Design review of an antibody Fv against a HicA family toxin

The starting design was an antibody Fv that sat across the strands and adjoining loops of its target, a bacterial addiction module toxin of the HicA family. All structures and binding effects described here were computed, not measured.

Target sequence: MHKLKPLKPEKIVGALKKLGFTLVRQSGSHAVYRHSDGRWTTVSIHKGKDVSKGVLRKILKDVGLNMEGFKKYL

Starting design: VH: EVQLVESGGGLVQPGGSLRLSCAASGFTISDYEMHWVRQAPGKGLEWVASITPEEGITSYADSVKGRFTISADTSKNTAYLQMNSLRAEDTAVYYCARGGQKGVPKAGGFAYWGQGTLVTVSS VL: DIQMTQSPSSLSASVGDRVTITCRASQSISNFLAWYQQKPGKAPKLLIYSASSLQSGVPSRFSGSRSGTDFTLTISSLQPEDFATYYCQQSKREPLTFGQGTKVEIK

Predicted structure:
């Protein structure tokens, strides 16, 4: 079982955009991204900090990919 | 098994305040967008506010912006609507509704609503 | 803001009739449209989501369709329990907006 690696928010947002998610709401350090099929997820955008392993795992679940599949969009 | 129960409605004078609660059971609100929708007597439905309960990402209708605050306490599995500077036109039944689940491909539709709580703003 | 223009405002029909209610969105909302039924004193009940998907537990006489920005709710054979007000709702963009409603009365 591969361990999740921390990523910077910019890399995750870039991958979400390639997957067809767009920003629909942002409040402070948190943003909502939504796909045209209605799927949505949130990203924590803290300057200078990687997204935690727990948050990344939730995002992967929300987009329906494992880490190997997600890497293709990074 | 999924239930939403609103409370906190009542009679209040113009300029007054009320806090509405939406107690959720049978699901965890942190996985869903939560909404408040109101209906003035004899009128149609009007969206009021939305929140992502875990992150606190909010949005509001222009008619309530600056006066109402939506919030959530995920430890209590409850959403709230703080209503300040109330006006006669805020008189309505207020419903809470469960929106879309994270990561689920479903474009729109609130499948679960509470029974509503009546707010009357009158001298 | 996206306006939802719902028509008709009211209609009367007999049991067994085919009933059609329409909503037009003022701009593209893709399939981010829902239909609700509301009976007096009750919360709205979801009938259709994603423009054409039937909600679980809703009778198959209800259907939804989309043509561009025009959306239709159809009741293929009206039943006595279908007396209610019907609302469309877009959720593509905030503010989320409802049509003004269609009151269906049974003759």
């Amino acid at each position: 079982m591969h361990k999740l690696k921390p990523l910077k928010p910019e890399k995750i947002v870039g991958a979400l955009k390639k997957l067809g998610f767009t920003l629909v709401r942002q409040s402070g350090s948190h943003a909502v991204y939504r796909h045209s099929d209605g799927r949505w997820t949130t990203v924590s955008i803290h300057k200078g900090k990687d997204v935690s392993k727990g948050v990344l795992r939730k995002i992967l679940k929300d987009v329906g990919l494992n880490m190997e599949g997600f890497k293709k969009y990074l | 098994e999924v239930q939403l129960v609103e409370s906190g409605g009542g009679l209040v004078q113009p300029g007054g305040s009320l806090r509405l609660s939406c107690a959720a059971s049978g699901f965890t609100i942190s996985d869903y967008e939560m909404h408040w929708v109101r209906q003035a007597p004899g009128k149609g439905l009007e969206w009021v506010a939305s929140i992502t309960p875990e992150e606190g990402i909010t949005s509001y209708a222009d008619s309530v912006k600056g006066r109402f605050t939506i919030s959530a306490d995920t430890s209590k599995n409850t959403a709230y609507l703080q209503m300040n500077s109330l006006r006669a036109e805020d008189t309505a039944v207020y419903y809470c509704a469960r929106g879309g689940q994270k990561g689920v491909p479903k474009a729109g539709g609130f499948a679960y609503w509470g029974q509503g709580t009546l707010v009357t703003v009158s001298s | 803001d996206i306006q939802m223009t719902q028509s008709p405002s009211s209609l009367s029909a007999s049991v067994g009739d085919r009933v059609t209610i329409t909503c037009r969105a003022s701009q593209s909302i893709s399939n981010f449209l829902a239909w609700y039924q509301q009976k007096p004193g009750k919360a709205p009940k979801l009938l259709i989501y994603s423009a054409s998907s039937l909600q679980s537990g809703v009778p198959s006489r209800f259907s939804g369709s989309r043509s561009g920005t025009d959306f239709t709710l159809t009741i293929s054979s009206l039943q006595p329990e279908d007396f209610a007000t019907y609302y469309c709702q877009q959720s593509k963009r905030e503010p989320l907006t409802f049509g003004q409603g269609t009151k269906v009365e049974i003759k």

Numbering is sequential along each chain and follows no antibody scheme. Heavy-chain Glu33 and light-chain Glu94 formed salt bridges with target Arg25. In CDR-H2, heavy-chain Ile57 lay against target Arg25, His30, Val32 and Thr42. CDR-H3 made backbone hydrogen bonds with target Asp37 and Trp40, while light-chain Phe32 covered target Arg34, Ser36 and Gly38. Each candidate was built on, and compared with, the best design so far, called the template.

1. Heavy-chain p.Gly56Ala/p.Gly100Arg with light-chain p.Glu94Lys came out far behind in the prediction. No reliable pose emerged. Heavy-chain Gly100 had made a backbone hydrogen bond with target Trp40, and light-chain Glu94 had paired with target Arg25. Reversing that charge beside an arginine was a plausible cause, though it was not tested alone.

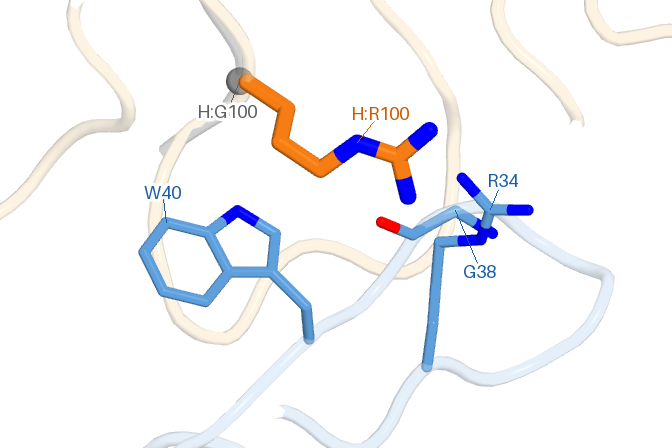
Heavy-chain p.Gly100Arg is laid onto the earlier pose near target Arg34, Gly38 and Trp40, with the old side chain gray, the new one orange and target residues blue. The close-ups each come from a single predicted structure, whose polar contacts are dashed; the description keeps to bonds found in a majority of the models.

2. Heavy-chain p.Gln101Arg was predicted to improve binding and became the template. The glutamine had made a backbone hydrogen bond with target Trp40, whereas the arginine bonded backbone to backbone with target Gly38. With no salt bridge appearing, the benefit may have come from how CDR-H3 settled.

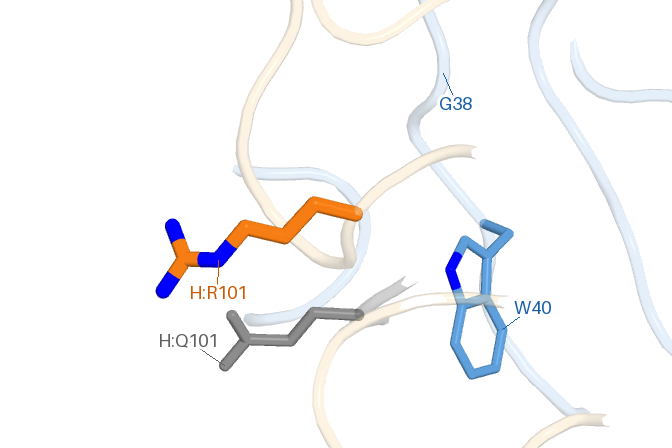
Heavy-chain p.Gln101Arg is shown with target Gly38 and Trp40.

3. Heavy-chain p.Tyr32Asn with light-chain p.Lys92Arg/p.Glu94Ser was markedly inferior by the score. Heavy-chain position 32 only grazed target Trp40 either way. Light-chain Arg92 and Ser94 gained hydrogen bonds to the backbone of target Leu23 and Val24, respectively, but serine gave up the salt bridges with target Arg25 and Arg34. The new bonds probably could not make up for the lost charge pairing.

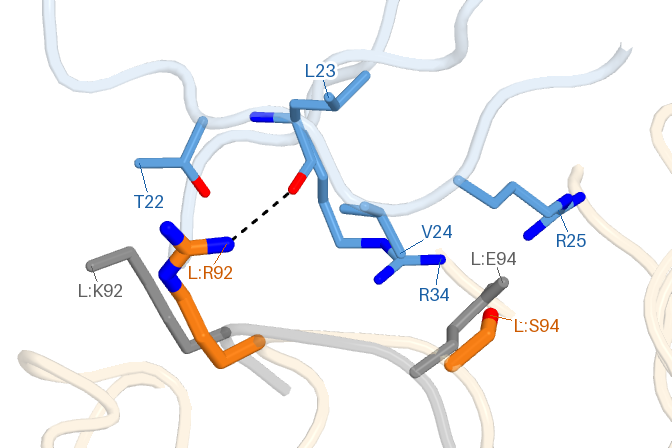
Light-chain p.Lys92Arg/p.Glu94Ser is shown with target Thr22, Leu23, Val24, Arg25 and Arg34.

4. Heavy-chain p.Lys102Arg was predicted to be strongly deleterious. The lysine had rested against target Trp40 and Asp62, close to the like charge of target Lys58. With arginine the model found no dependable pose, a result the contacts did not explain.

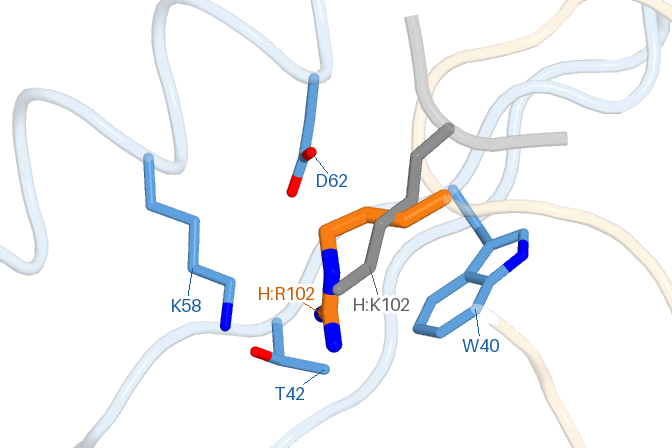
Heavy-chain p.Lys102Arg is shown with target Trp40, Thr42, Lys58 and Asp62.

5. Heavy-chain p.Lys102Arg/p.Val104Thr with light-chain p.Glu94Asp came out ahead in the prediction, and all three substitutions entered the template. The pose shifted, and heavy-chain Arg102 added a salt bridge with target Asp62 and a hydrogen bond to target Thr42. Heavy-chain Thr104 bonded backbone to backbone with target Arg39, which valine had only brushed. The shorter light-chain Asp94 kept the salt bridge with target Arg25 but lost that with Arg34. Given candidate 4, the arginine's effect apparently depended on the accompanying substitutions.

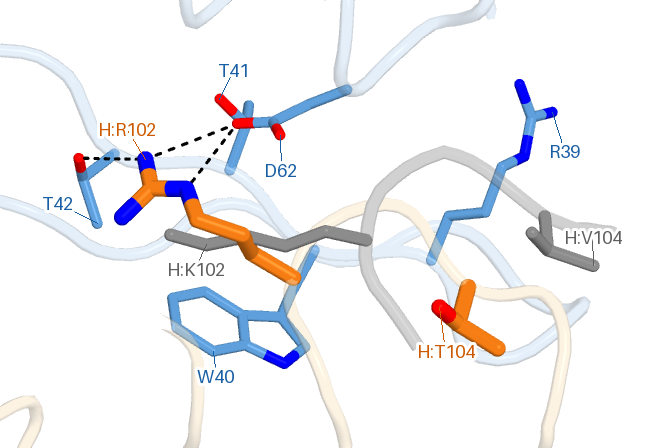
Heavy-chain p.Lys102Arg/p.Val104Thr is shown with target Arg39, Trp40, Thr42 and Asp62.

6. Heavy-chain p.Gly56Ile/p.Pro105Ser with light-chain p.Asp94Glu was predicted to impair binding severely. Light-chain Glu94 regained the salt bridge with target Arg34, but heavy-chain Ser105 lost the proline's packing against target Asp37 and Arg39. Heavy-chain Ile56 made no lasting contact. Replacing a flexible glycine and a rigid proline may have disturbed both loops.

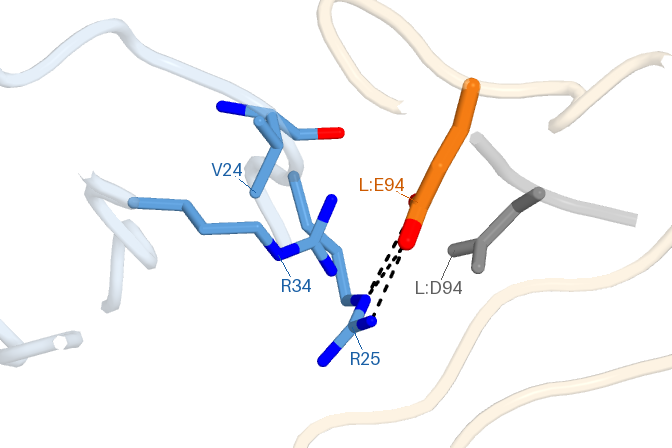
Light-chain p.Asp94Glu is shown with target Val24, Arg25 and Arg34.

7. Heavy-chain p.Glu33Phe/p.Ile57Trp/p.Thr104Trp was much less likely to bind, by the model. The pose moved, and heavy-chain Phe33 lay against target Val32 and Trp40 but could not replace the salt bridges with target Arg25 and Arg34. Heavy-chain Trp57 retained only target Val32 from the isoleucine's broad patch, and heavy-chain Trp104 lost the backbone bond with target Arg39. Together, the aromatic rings seemed a poor fit for this charged surface.

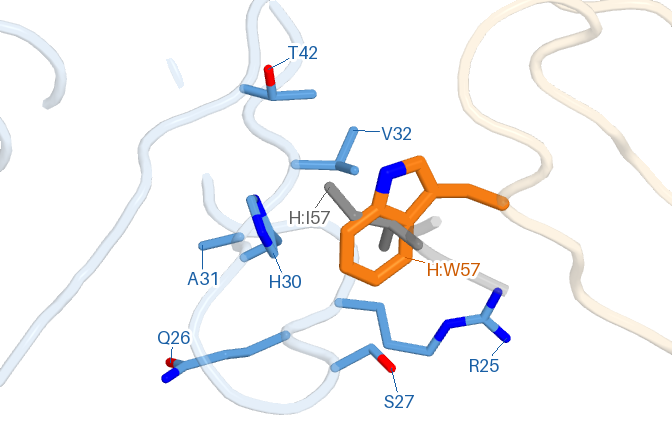
Heavy-chain p.Ile57Trp is shown with target Arg25, Ser27, His30, Val32 and Thr42.

8. Heavy-chain p.Asp31Asn/p.Glu55Asp/p.Arg102Gly fell far behind in the prediction. Heavy-chain position 31 stayed marginal, and heavy-chain Asp55 kept the hydrogen bond to target Thr42 but no longer packed against it. Heavy-chain Gly102 gave up the arginine's packing and polar contacts with target Trp40, Thr42 and Asp62. Removing that long side chain was the likeliest cost.

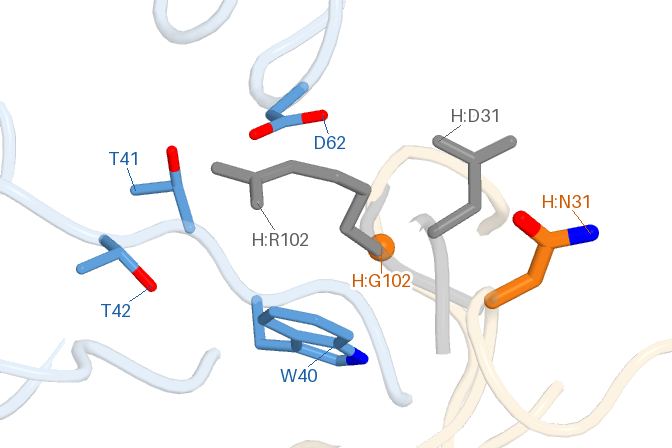
Heavy-chain p.Arg102Gly/p.Asp31Asn is shown with target Trp40, Thr42 and Asp62.

9. Heavy-chain p.Thr52Asn/p.Arg101Gln/p.Arg102Lys was far inferior by the score. Heavy-chain Asn52 added contact with target Val32, and heavy-chain Gln101 made a backbone bond with target Gly38. Heavy-chain Lys102 kept the salt bridge with target Asp62, but lost the bond to target Thr42 and sat near target Lys58. These mixed changes did not account for so large a drop.

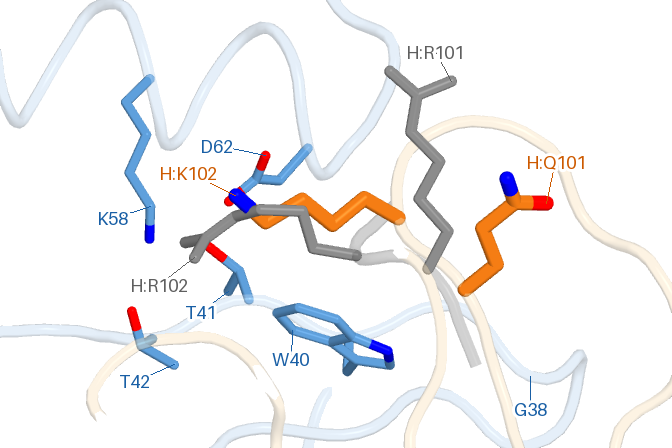
Heavy-chain p.Arg102Lys/p.Arg101Gln is shown with target Gly38, Trp40, Thr42, Lys58 and Asp62.

10. Heavy-chain p.Ile51Asp/p.Lys106Thr with light-chain p.Ser91Asn was predicted to be beneficial and became the template. Heavy-chain Asp51 came within faint reach of target Arg25, and heavy-chain Thr106 preserved the backbone bond with target Asp37. Light-chain Asn91 made a backbone hydrogen bond with target Arg34, which serine had only skimmed in the preceding template. Heavy-chain Glu55 also took over from Glu54 in pairing with target Lys58. Less positive charge may have suited this basic face, but no substitution could be credited individually.

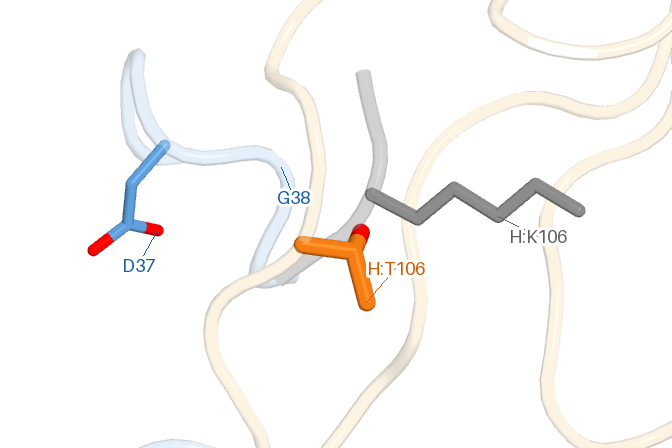
Heavy-chain p.Lys106Thr is shown with target Asp37 and Gly38.

11. Heavy-chain p.Ser50Pro/p.Pro105Thr with light-chain p.Phe32Gly was predicted to impair binding greatly. Heavy-chain Pro50 gained packing against target Arg25, while heavy-chain Thr105 kept target Asp37 but lost Arg39. Light-chain Gly32 left target Thr22, Arg34 and His35 without the ring that had covered them, and light-chain Asn31 lost its bond to target Ser36. The missing ring probably mattered most.

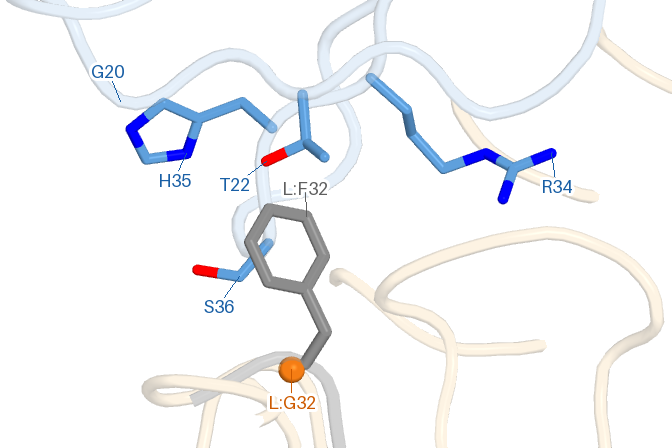
Light-chain p.Phe32Gly is shown with target Thr22, Arg34, His35 and Ser36.

12. Heavy-chain p.Glu33Thr/p.Ala107Val with light-chain p.Leu96Arg was far less likely to bind, by the model. It yielded no trustworthy pose. Heavy-chain Ala107 and light-chain Leu96 had made only glancing contacts, but heavy-chain Glu33 had bridged target Arg25 and Arg34. Removing that acid while adding an arginine near target Arg34 plausibly upset the charge balance.

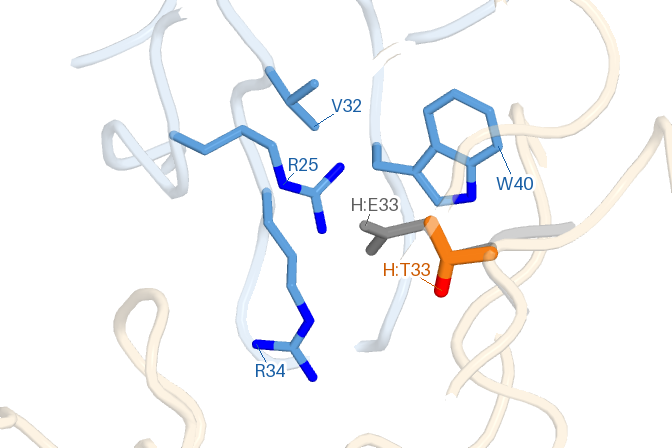
Heavy-chain p.Glu33Thr is shown with target Arg25, Val32, Arg34 and Trp40.

13. Heavy-chain p.Ser50Ala/p.Thr106Val with light-chain p.Asp94Leu was predicted to be highly deleterious. The model could not place it with confidence. Each substitution replaced a polar side chain with a nonpolar one, including heavy-chain Thr106 beside target Asp37. The clearest suspect was light-chain Leu94, which could not form the aspartate's salt bridge with target Arg25.

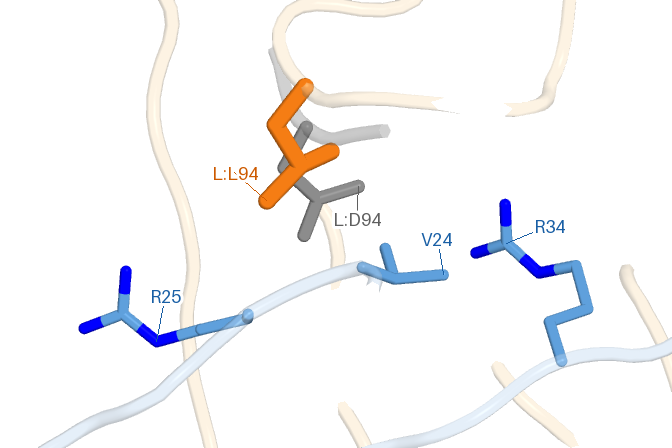
Light-chain p.Asp94Leu is shown with target Val24, Arg25 and Arg34.

14. Heavy-chain p.Ile57Lys/p.Pro105Thr with light-chain p.Asp94Asn came out a long way behind in the prediction. Its pose was uncertain. Heavy-chain Ile57 and light-chain Asp94 had both contacted target Arg25, so adding a positive charge at one and removing a negative charge at the other may have been costly. The proline that had packed against target Asp37 and Arg39 was also gone.

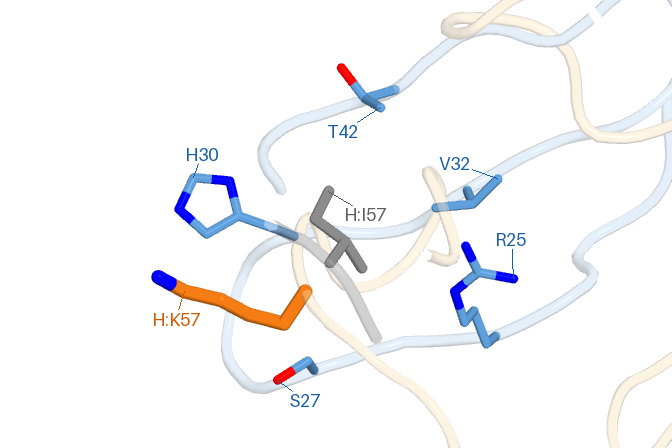
Heavy-chain p.Ile57Lys is laid onto the earlier pose near target Arg25, His30, Val32 and Thr42.

15. Heavy-chain p.Ser50Lys was greatly inferior by the score. The serine had scarcely reached target Arg25, yet this substitution alone left no convincing pose. A long, positive side chain presumably crowded the site or repelled the arginine.

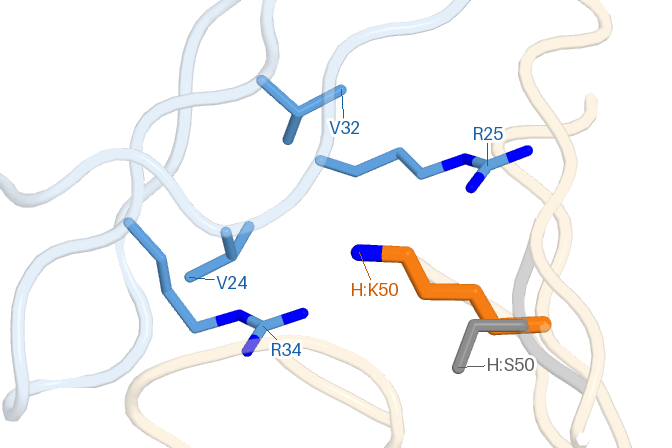
Heavy-chain p.Ser50Lys is shown with target Val24, Arg25, Val32 and Arg34.

16. Heavy-chain p.Arg102Lys was predicted to be about neutral, and the template kept arginine. Both residues lay against target Trp40 and Asp62, near target Lys58, although with lysine heavy-chain Glu55 lost its salt bridge. In this template, either long basic side chain appeared to serve.

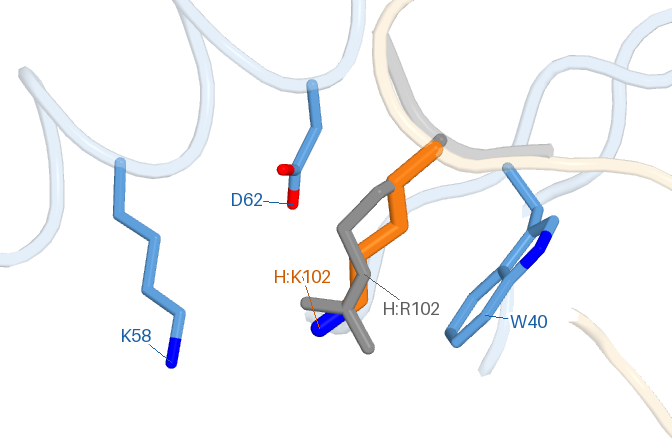
Heavy-chain p.Arg102Lys is shown with target Trp40, Lys58 and Asp62.

17. Heavy-chain p.Gly100Tyr/p.Gly103Glu/p.Gly108Leu was predicted to impair binding substantially. Heavy-chain Tyr100 added packing against target Arg34, and heavy-chain Leu108 against target Ser36, Asp37 and Gly38. Heavy-chain Glu103 paired with target Lys61, but lost the glycine's backbone bond with target Asp62 and placed a like charge beside it. Heavy-chain Arg101 also lost its bond with target Gly38, suggesting that the added bulk distorted CDR-H3.

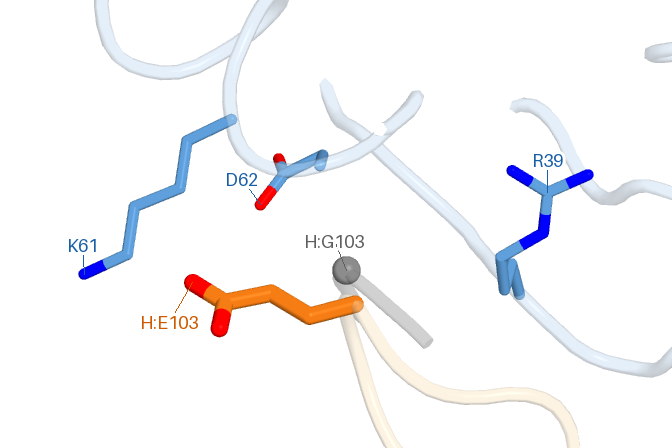
Heavy-chain p.Gly103Glu is shown with target Arg39, Lys61 and Asp62.

Candidate 10 was the best design overall. It had a confidently modelled interface and came out far ahead of the start in the prediction. It carried heavy-chain p.Ile51Asp/p.Gln101Arg/p.Lys102Arg/p.Val104Thr/p.Lys106Thr and light-chain p.Ser91Asn/p.Glu94Asp.

Final design: VH: EVQLVESGGGLVQPGGSLRLSCAASGFTISDYEMHWVRQAPGKGLEWVASDTPEEGITSYADSVKGRFTISADTSKNTAYLQMNSLRAEDTAVYYCARGGRRGTPTAGGFAYWGQGTLVTVSS VL: DIQMTQSPSSLSASVGDRVTITCRASQSISNFLAWYQQKPGKAPKLLIYSASSLQSGVPSRFSGSRSGTDFTLTISSLQPEDFATYYCQQNKRDPLTFGQGTKVEIK

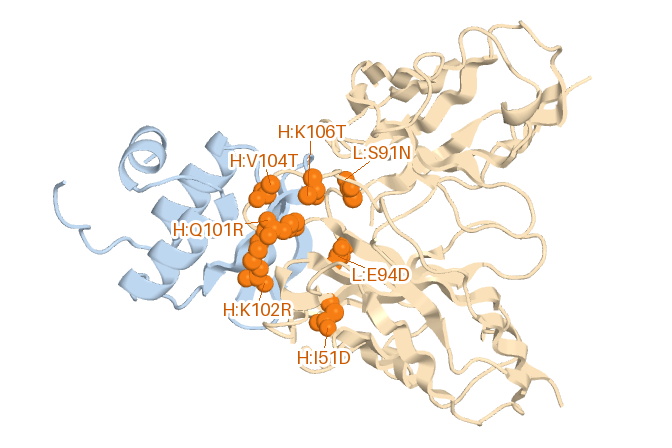
The whole final complex is shown with the target pale blue, the binder pale orange and the side chains that differ from the start as orange spheres.

The predictions favored acidic side chains at heavy-chain 33 and light-chain 94, facing target Arg25 and Arg34. Around them, they favored heavy-chain Ile57 on the target's His30, Val32 and Thr42 patch, and the ring of light-chain Phe32 over target Thr22 and Arg34 to Ser36. In CDR-H3, they favored heavy-chain Arg101, a long basic residue at 102 against target Trp40 and Asp62, and Pro105, with glycines retained and backbone bonds running along target Asp37 to Trp40. They argued against new positive charge near target Arg25, most directly at heavy-chain 50, and against losing the acids or loading the loops with bulky side chains. Most of these preferences were inferred from combined substitutions, and heavy-chain 102 showed that a predicted effect could change with its context.